Mutating a nanobody against a gamma-butyrobetaine hydroxylase-like domain

The target was a gamma-butyrobetaine hydroxylase-like N-terminal domain-containing protein from a Planctomycetaceae bacterium: MPTVEPTQLTRLDDGALRIAWSNGEVRKYTVQELRSRCPCATCRQEAVASDAEMFPVLSVGGQEKLQIVRMTPMGNYAYAIEFSDGHNTGIYSLTLLVSLGEPDQ

The starting binder was a nanobody, numbered here sequentially along its chain: QVQLVESGGGSVQAGGSLRLSCAASGNIDSLNEMGWFRQGPGKEREGVASIDLRRGTTYYTDSVKGRFTISQDNAKNTIYLQMNSLKPEDTAMYFCAGNEIVIVGTINANFFQYWGRGTQVTVSS

The predicted pose of the binder on its target:
């Protein structure tokens, strides 16, 4: 099977991740999208629990802006992404990453 | 903007040692990884060593393992490359590079955002 793989990985000034792909696509990913779409079991369980609760969750104001700080290749098929809040349990398949984000150009 | 300035290059006989330095300045809080690349005559630029500036974790290309050591001095925003047991094949322009995202376990030039101008290392037999 042809493998689509990143040829460039860039953190933009606004904190978004820009990936140039080997098939010629360039996509931009917000940190919020990547964090909210984290596929790990804990994040899926928290999403289900949040849907079951009817009360709004208030944001606590903070100076921290969530950022991507580390990406670890998992074989040639995925990246583990670590965020500045310490969350690092999401393994994003290349197939998932190609399906997320918006075209950047 | 991040600026990287290499120093410490020069000429040495085979078996000798050199220590390269790379000082980072500018918006350095955004840097999480730094590394060294080299380009020899008629060759493509290749990765040599990298360091995760926050965890201290290092990665080396196989041809330099056991001979080269990357290290950092966070107080000076500087990384070093200690090069021992130098061989003529190590002759190259050595470049410092920096990145805002640590890409673990690989030293791929296409993933690094910031680059120095390079410092020449020449190893004579």
């Amino acid at each position: 099977m042809p493998t689509v793989e990143p040829t460039q990985l860039t953190r933009l000034d606004d904190g978004a991740l820009r990936i140039a792909w080997s098939n010629g696509e360039v996509r931009k990913y917000t940190v919020q999208e990547l964090r909210s779409r984290c596929p790990c079991a804990t994040c899926r369980q928290e999403a289900v629990a949040s849907d079951a609760e009817m009360f709004p969750v208030l944001s606590v104001g903070g100076q921290e802006k969530l950022q991507i700080v580390r990406m670890t290749p998992m074989g040639n098929y995925a990246y583990a992404i670590e965020f500045s809040d310490g969350h690092n349990t999401g393994i994003y398949s290349l197939t998932l990453l190609v399906s997320l984000g918006e075209p950047d150009q | 903007q991040v600026q990287l300035v290499e120093s410490g290059g020069g000429s040495v006989q085979a078996g000798g040692s050199l220590r390269l330095s790379c000082a980072a300045s500018g918006n350095i809080d955004s840097l999480n990884e730094m590394g060294w690349f080299r380009q020899g005559p008629g060759k493509e630029r290749e990765g040599v060593a990298s360091i995760d500036l926050r965890r201290g974790t290092t990665y080396y290309t196989d041809s330099v393992k056991g001979r080269f050591t990357i290290s950092q001095d966070n107080a000076k925003n500087t990384i070093y490359l200690q090069m021992n047991s130098l061989k003529p094949e190590d002759t190259a322009m050595y470049f410092c590079a920096g990145n805002e995202i640590v890409i673990v376990g690989t030293i791929n030039a296409n993933f690094f955002q910031y680059w120095g101008r390079g410092t020449q290392v020449t190893v004579s037999s």

The site lay mainly on two stretches of target strand, T7 to R11 and V69 to P73, with E82 alongside. The nanobody's CDR3 paired its backbone with the second stretch and laid nonpolar side chains across both. CDR2 met target R70 and E82, while CDR1 reached target R11.

All structures and effects on binding described here were computed, not measured. Each variant was made from, and compared with, the best design up to that point, called the parent.

The I101R+N110D mutant was predicted to bind far less avidly than the parent, and could not be placed reliably on the target. In CDR3, I101 had nestled among target R11, I68, R70 and M71, whereas N110 only grazed T7 and Q8. An arginine between two target arginines was a plausible cause, although neither mutation was tested alone.

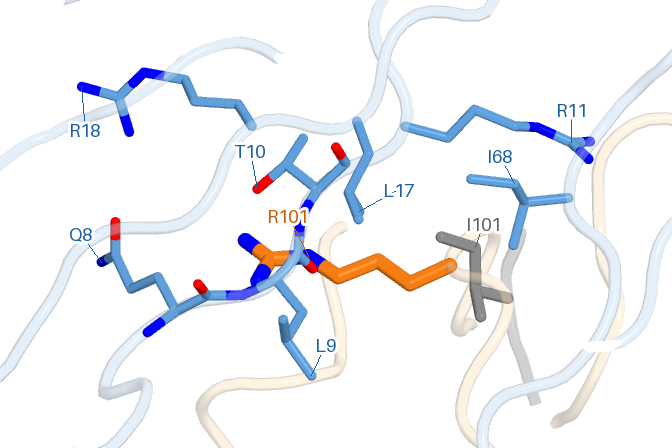
I101R near target L9, R11 and I68, overlaid on the earlier design's pose, with the old side chain gray, the new one orange and target residues blue. Throughout, dashed lines are the polar contacts of just the one model drawn; some don't hold up in repeat predictions, and the text doesn't count them.

With F111A, predicted binding weakened sharply, and no dependable complex emerged. The CDR3 phenylalanine had covered target T7, Q8 and L9. Alanine keeps only a methyl group, so the result suggested that this strand needed a broad nonpolar cover.

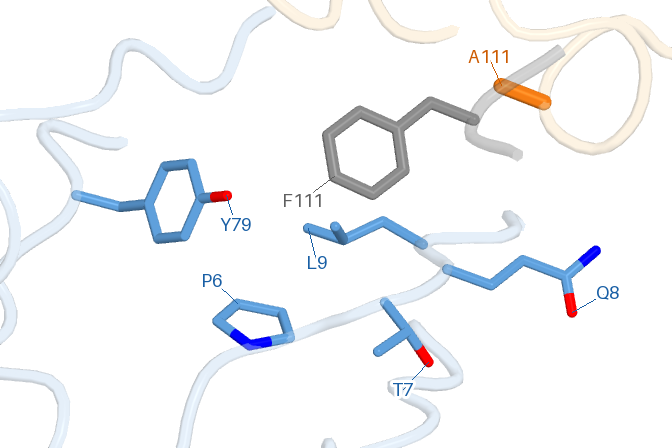
F111A beside target T7, Q8 and L9.

The binder with D52S+V102T was expected to bind much less avidly, and its position became uncertain. D52 in CDR2 had formed a salt bridge with target R70. V102 in CDR3 had rested against that arginine while its backbone hydrogen-bonded to V69 and M71. Losing the charge or adding a hydroxyl beside the paired strands could each have been costly.

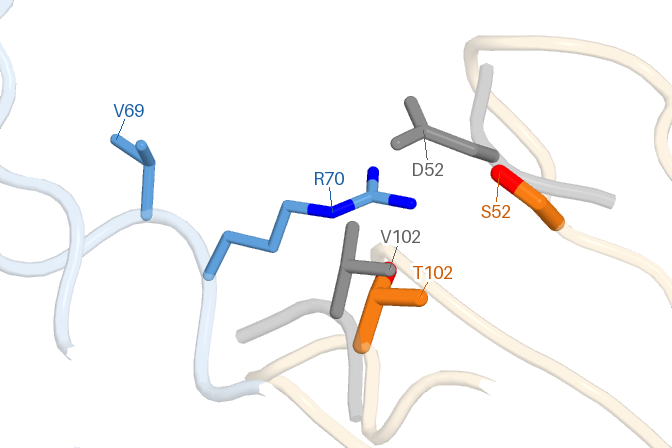
D52S+V102T beside target V69 and R70.

Set against the parent, the R55F variant was predicted to bind far more weakly. In CDR2, R55 had lain against target R70, despite their like charges, and formed a salt bridge with E82. Phenylalanine kept only the R70 contact. The contacts could not distinguish the cost of the lost bridge from that of a rigid ring.

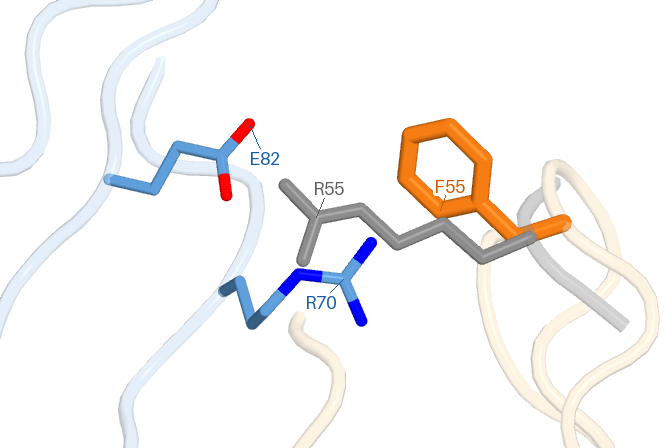
R55F beside target R70 and E82.

The R54Y+V102L mutant was expected to bind much less avidly, and yielded no trustworthy arrangement. R54 in CDR2 had only brushed target R70, whereas V102 sat within the strand pairing. Leucine is longer than valine and less inclined to form strands, which might have mattered, but the tyrosine could not be excluded.

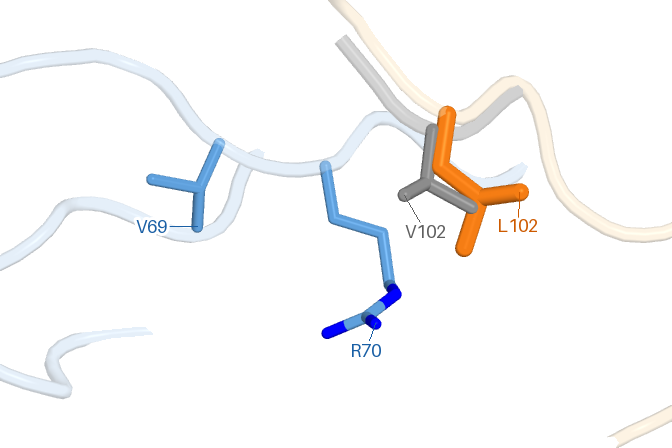
V102L beside target V69 and R70.

With N32D+I103T, modelled binding fell steeply and the binding mode was left unresolved. N32 in CDR1 had been at the fringe of target R11 and V69, and I103 in CDR3 had pressed against L9. Threonine probably offered that leucine a poorer partner, though the new charge might also have contributed.

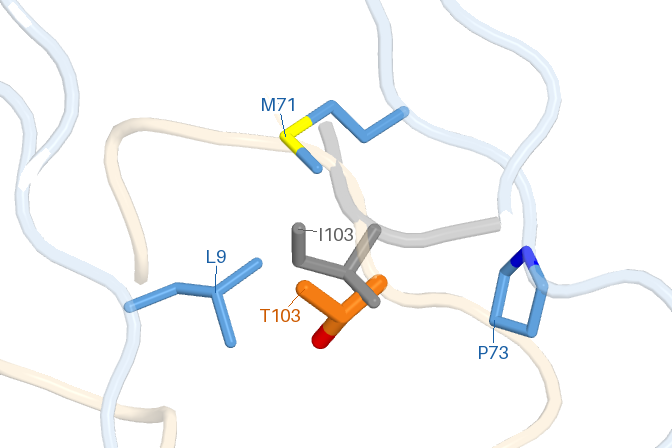
I103T among target L9, M71 and P73.

The binder with S30Y was predicted to bind more avidly, and became the parent. The CDR1 serine had made a backbone hydrogen bond to target R11. Tyrosine instead lay against R11 and reached Q67. Aromatic rings pair well with the long, flat-tipped side chain of arginine, a likely source of the gain.

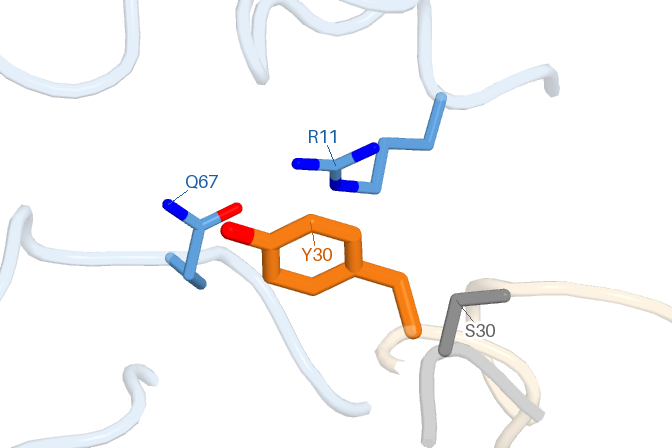
S30Y beside target R11 and Q67.

Compared with this parent, the V104P variant was expected to bind more weakly. Proline preserved the CDR3 valine's contacts with target R70 and T72, and binder I103 gained one with P73. However, the backbone hydrogen bond to target M71 disappeared. Proline has no amide hydrogen to donate, so interrupted strand pairing was the likely explanation.

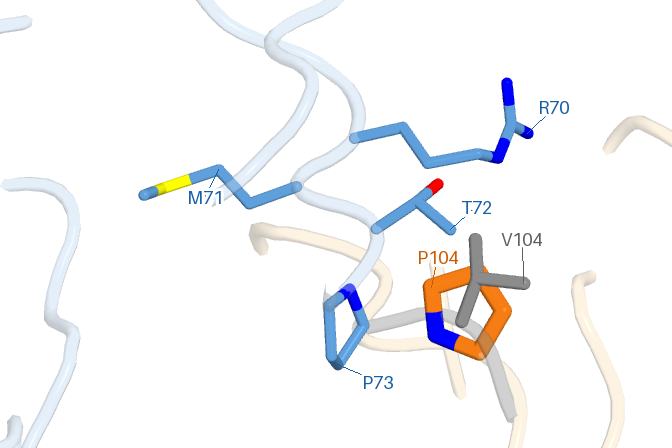
V104P along target R70, M71, T72 and P73.

The D52W+R55W mutant was predicted to bind far less avidly, and could not be positioned with confidence. It removed both CDR2 salt bridges, to target R70 and E82, and put two large rings close together. Lost charge pairing, crowding or both might have been responsible.

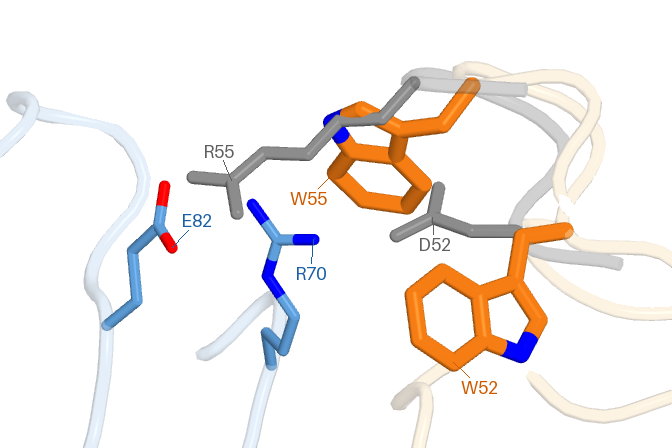
D52W+R55W beside target R70 and E82.

With R55T, predicted binding weakened. The short threonine lost the bridge to target E82 and scarcely reached R70. Being rid of the like charge beside R70 apparently did not make up for the missing contact.

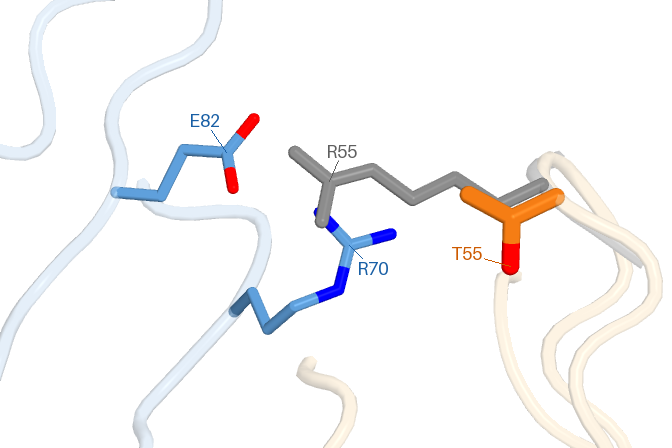
R55T beside target R70 and E82.

The binder with Y30S+V104P was expected to bind less avidly than the parent. The restored serine only skimmed target R11 and gave up Q67. Proline again lost the hydrogen bond to target M71, while binder I103 gained P73. Both changes agreed with the earlier single mutations.

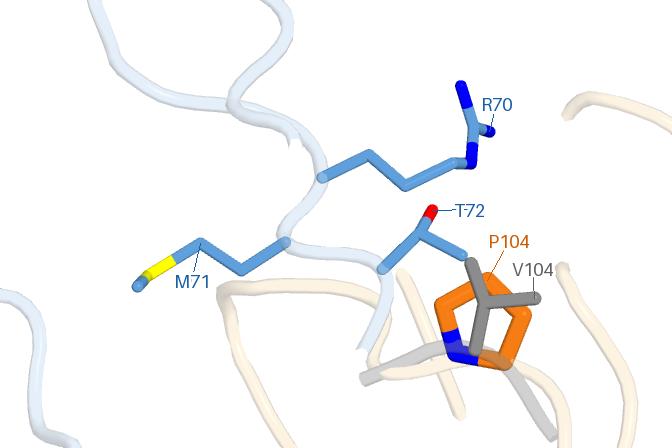
V104P along target R70, M71 and T72.

Relative to the parent, the N32Y+T106V variant was predicted to bind more tightly, and it was carried forward. In CDR1, tyrosine turned a glancing contact with target V69 into a substantial one. In CDR3, valine met target P73, where threonine had made no lasting contact. Both covered nonpolar surface, so either could have supplied the gain.

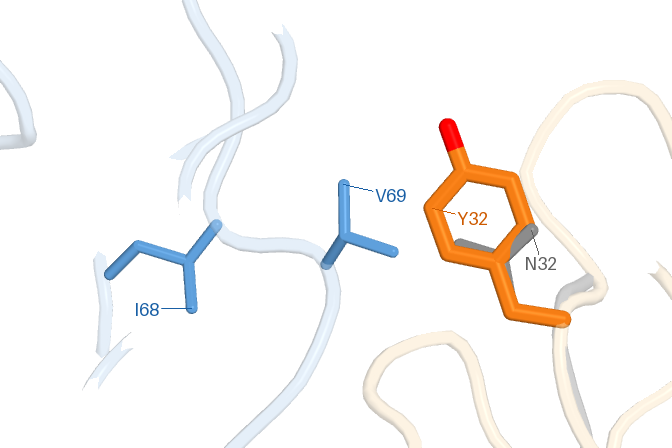
N32Y beside target I68 and V69.

The Y32L+N108K mutant was expected to bind more avidly still, and became the next parent. Leucine kept the contact with target V69, so that contact did not require a ring. Neither asparagine nor lysine at CDR3 position 108 touched the target consistently. The contacts left this improvement unexplained.

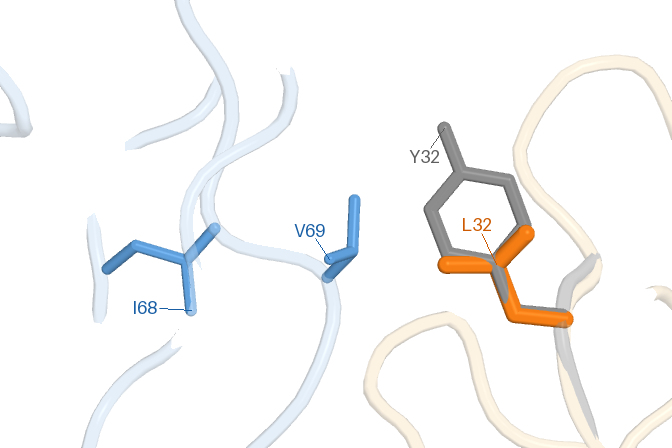
Y32L beside target I68 and V69.

With E100R+N110S, predicted binding held about steady, and the parent was retained. In CDR3, arginine remained against target R11 but exchanged a salt bridge for a like-charge encounter. Meanwhile, serine hydrogen-bonded to the backbone of target T7, and binder I103 gained contact with M71. Either these gains offset a loss, or the bridge had contributed little.

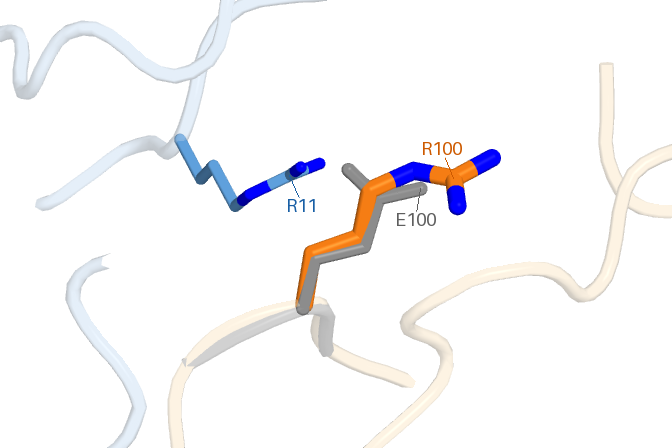
E100R beside target R11.

The binder with R55E+N110F was predicted to bind far less avidly. Glutamate formed a salt bridge with target R70 but put a negative charge near E82. Phenylalanine settled against target T7, while binder F111 lost T7 and Q8, and binder I103 traded L9 for P73. Repulsion and a displaced CDR3 were both plausible causes.

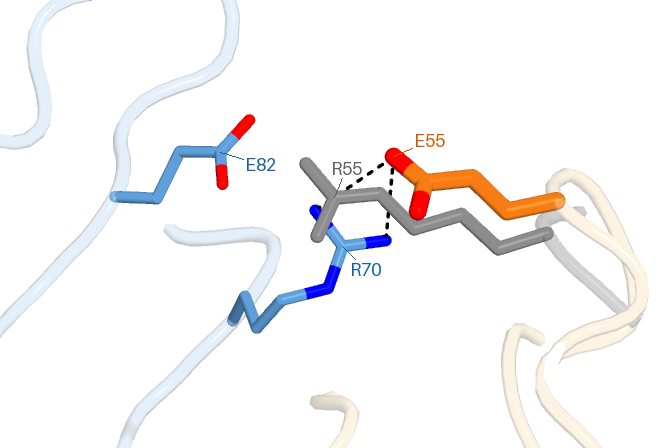
R55E beside target R70 and E82.

Against the parent, the R55L variant was expected to bind about equally, and it was not adopted. Leucine stayed against target R70 without bridging to E82, so that bridge appeared dispensable in this design. A flexible aliphatic chain might have suited R70 better than a rigid ring or a short threonine, although those had been tested in earlier parents.

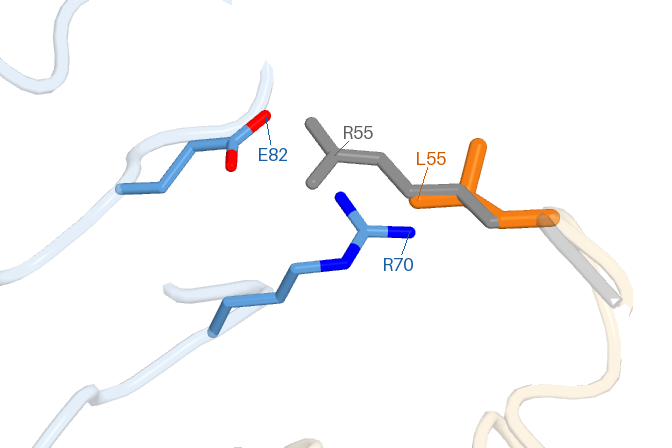
R55L beside target R70 and E82.

The D29S mutant was predicted to bind much as the parent did, and was also set aside. Neither side chain at this CDR1 position made steady contact with the target, consistent with the charge being removed at little cost.

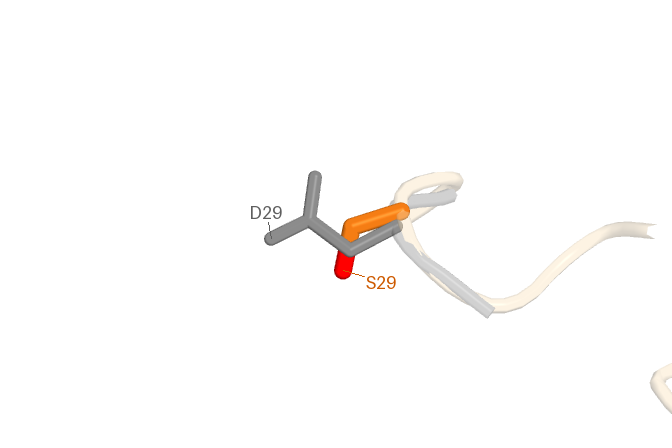
D29S, with no target residue close enough to be drawn.

With Y30S+V102Y, modelled binding weakened greatly. Serine replaced the ring's contact with target R11 by a backbone hydrogen bond. Y102 kept the pairing with target V69 and M71 and the contact with R70, but neighbouring binder I101 lost I68. The bulky ring might have shifted CDR3, compounding the loss of Y30.

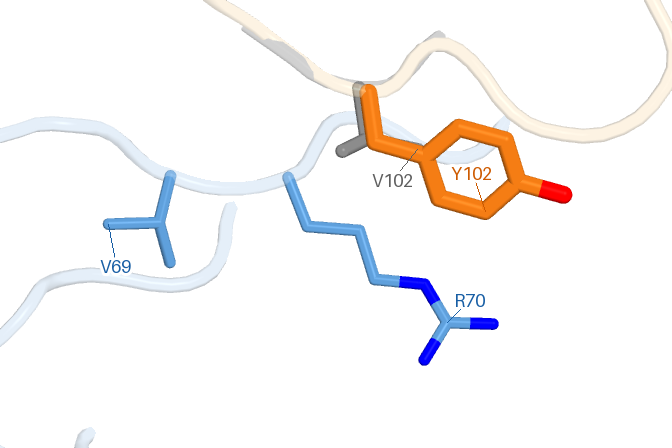
V102Y beside target V69 and R70.

Compared with the parent, the I103R+F111L variant was expected to bind far more weakly, and no reliable placement was found. Both original CDR3 residues had rested on target L9, with F111 also covering T7 and Q8. Introducing a charge and shrinking the cover probably spoiled this nonpolar contact, though the two effects were not separated.

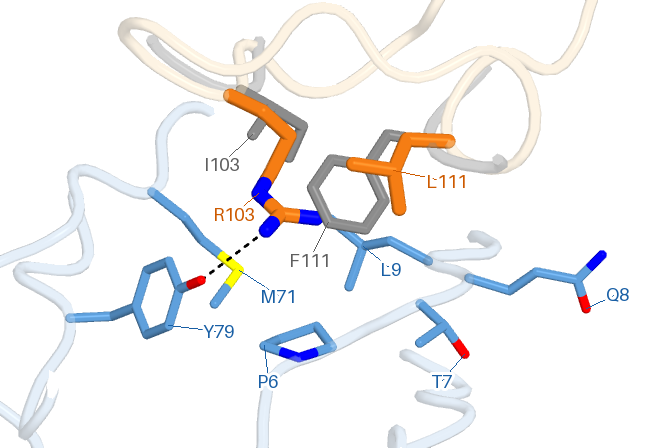
I103R+F111L near target T7, Q8, L9 and M71.

The best design overall was therefore the parent established by Y32L+N108K. It carried S30Y+N32L+T106V+N108K relative to the start, had a confidently modelled interface, and was predicted to bind far more tightly than the original: QVQLVESGGGSVQAGGSLRLSCAASGNIDYLLEMGWFRQGPGKEREGVASIDLRRGTTYYTDSVKGRFTISQDNAKNTIYLQMNSLKPEDTAMYFCAGNEIVIVGVIKANFFQYWGRGTQVTVSS

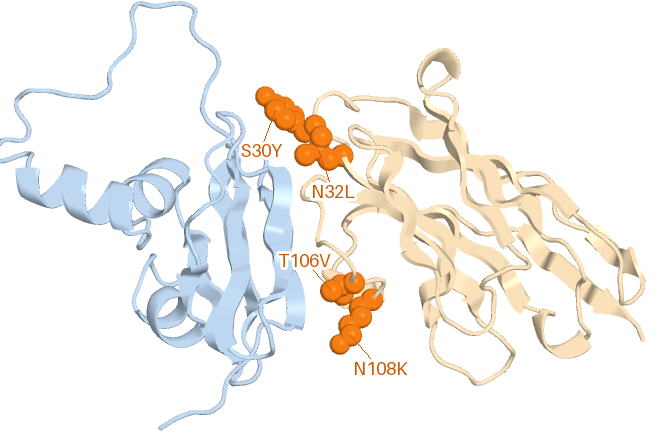
The final complex, with the target pale blue, the binder pale orange and side chains that differ from the start as orange spheres.

Taken together, the predictions favored a CDR3 that paired with target V69 and M71 through the backbones of binder V102 and V104, and covered the surrounding surface with nonpolar side chains. These included I101 between target R11 and R70, I103 on L9, and the large ring of F111 over T7 to L9. Of these, F111 had the most direct support, since mutations at 101, 102 and 103 always came with a second change.

Around that core, the predictions favored an aromatic residue at binder position 30 against target R11. Nonpolar residues at 32 and 106, facing target V69 and P73, were favored jointly. Target R70 was best served by binder D52 together with arginine or leucine at 55, although the aspartate was never changed alone. The salt bridges to target R11 and E82 could each be lost in some variant without a clear penalty.

The predictions argued against proline at binder position 104, alanine at 111, and phenylalanine or threonine at 55. More tentatively, they discouraged charged or polar residues at 101 to 103, larger side chains at 102, and an acidic residue beside target E82.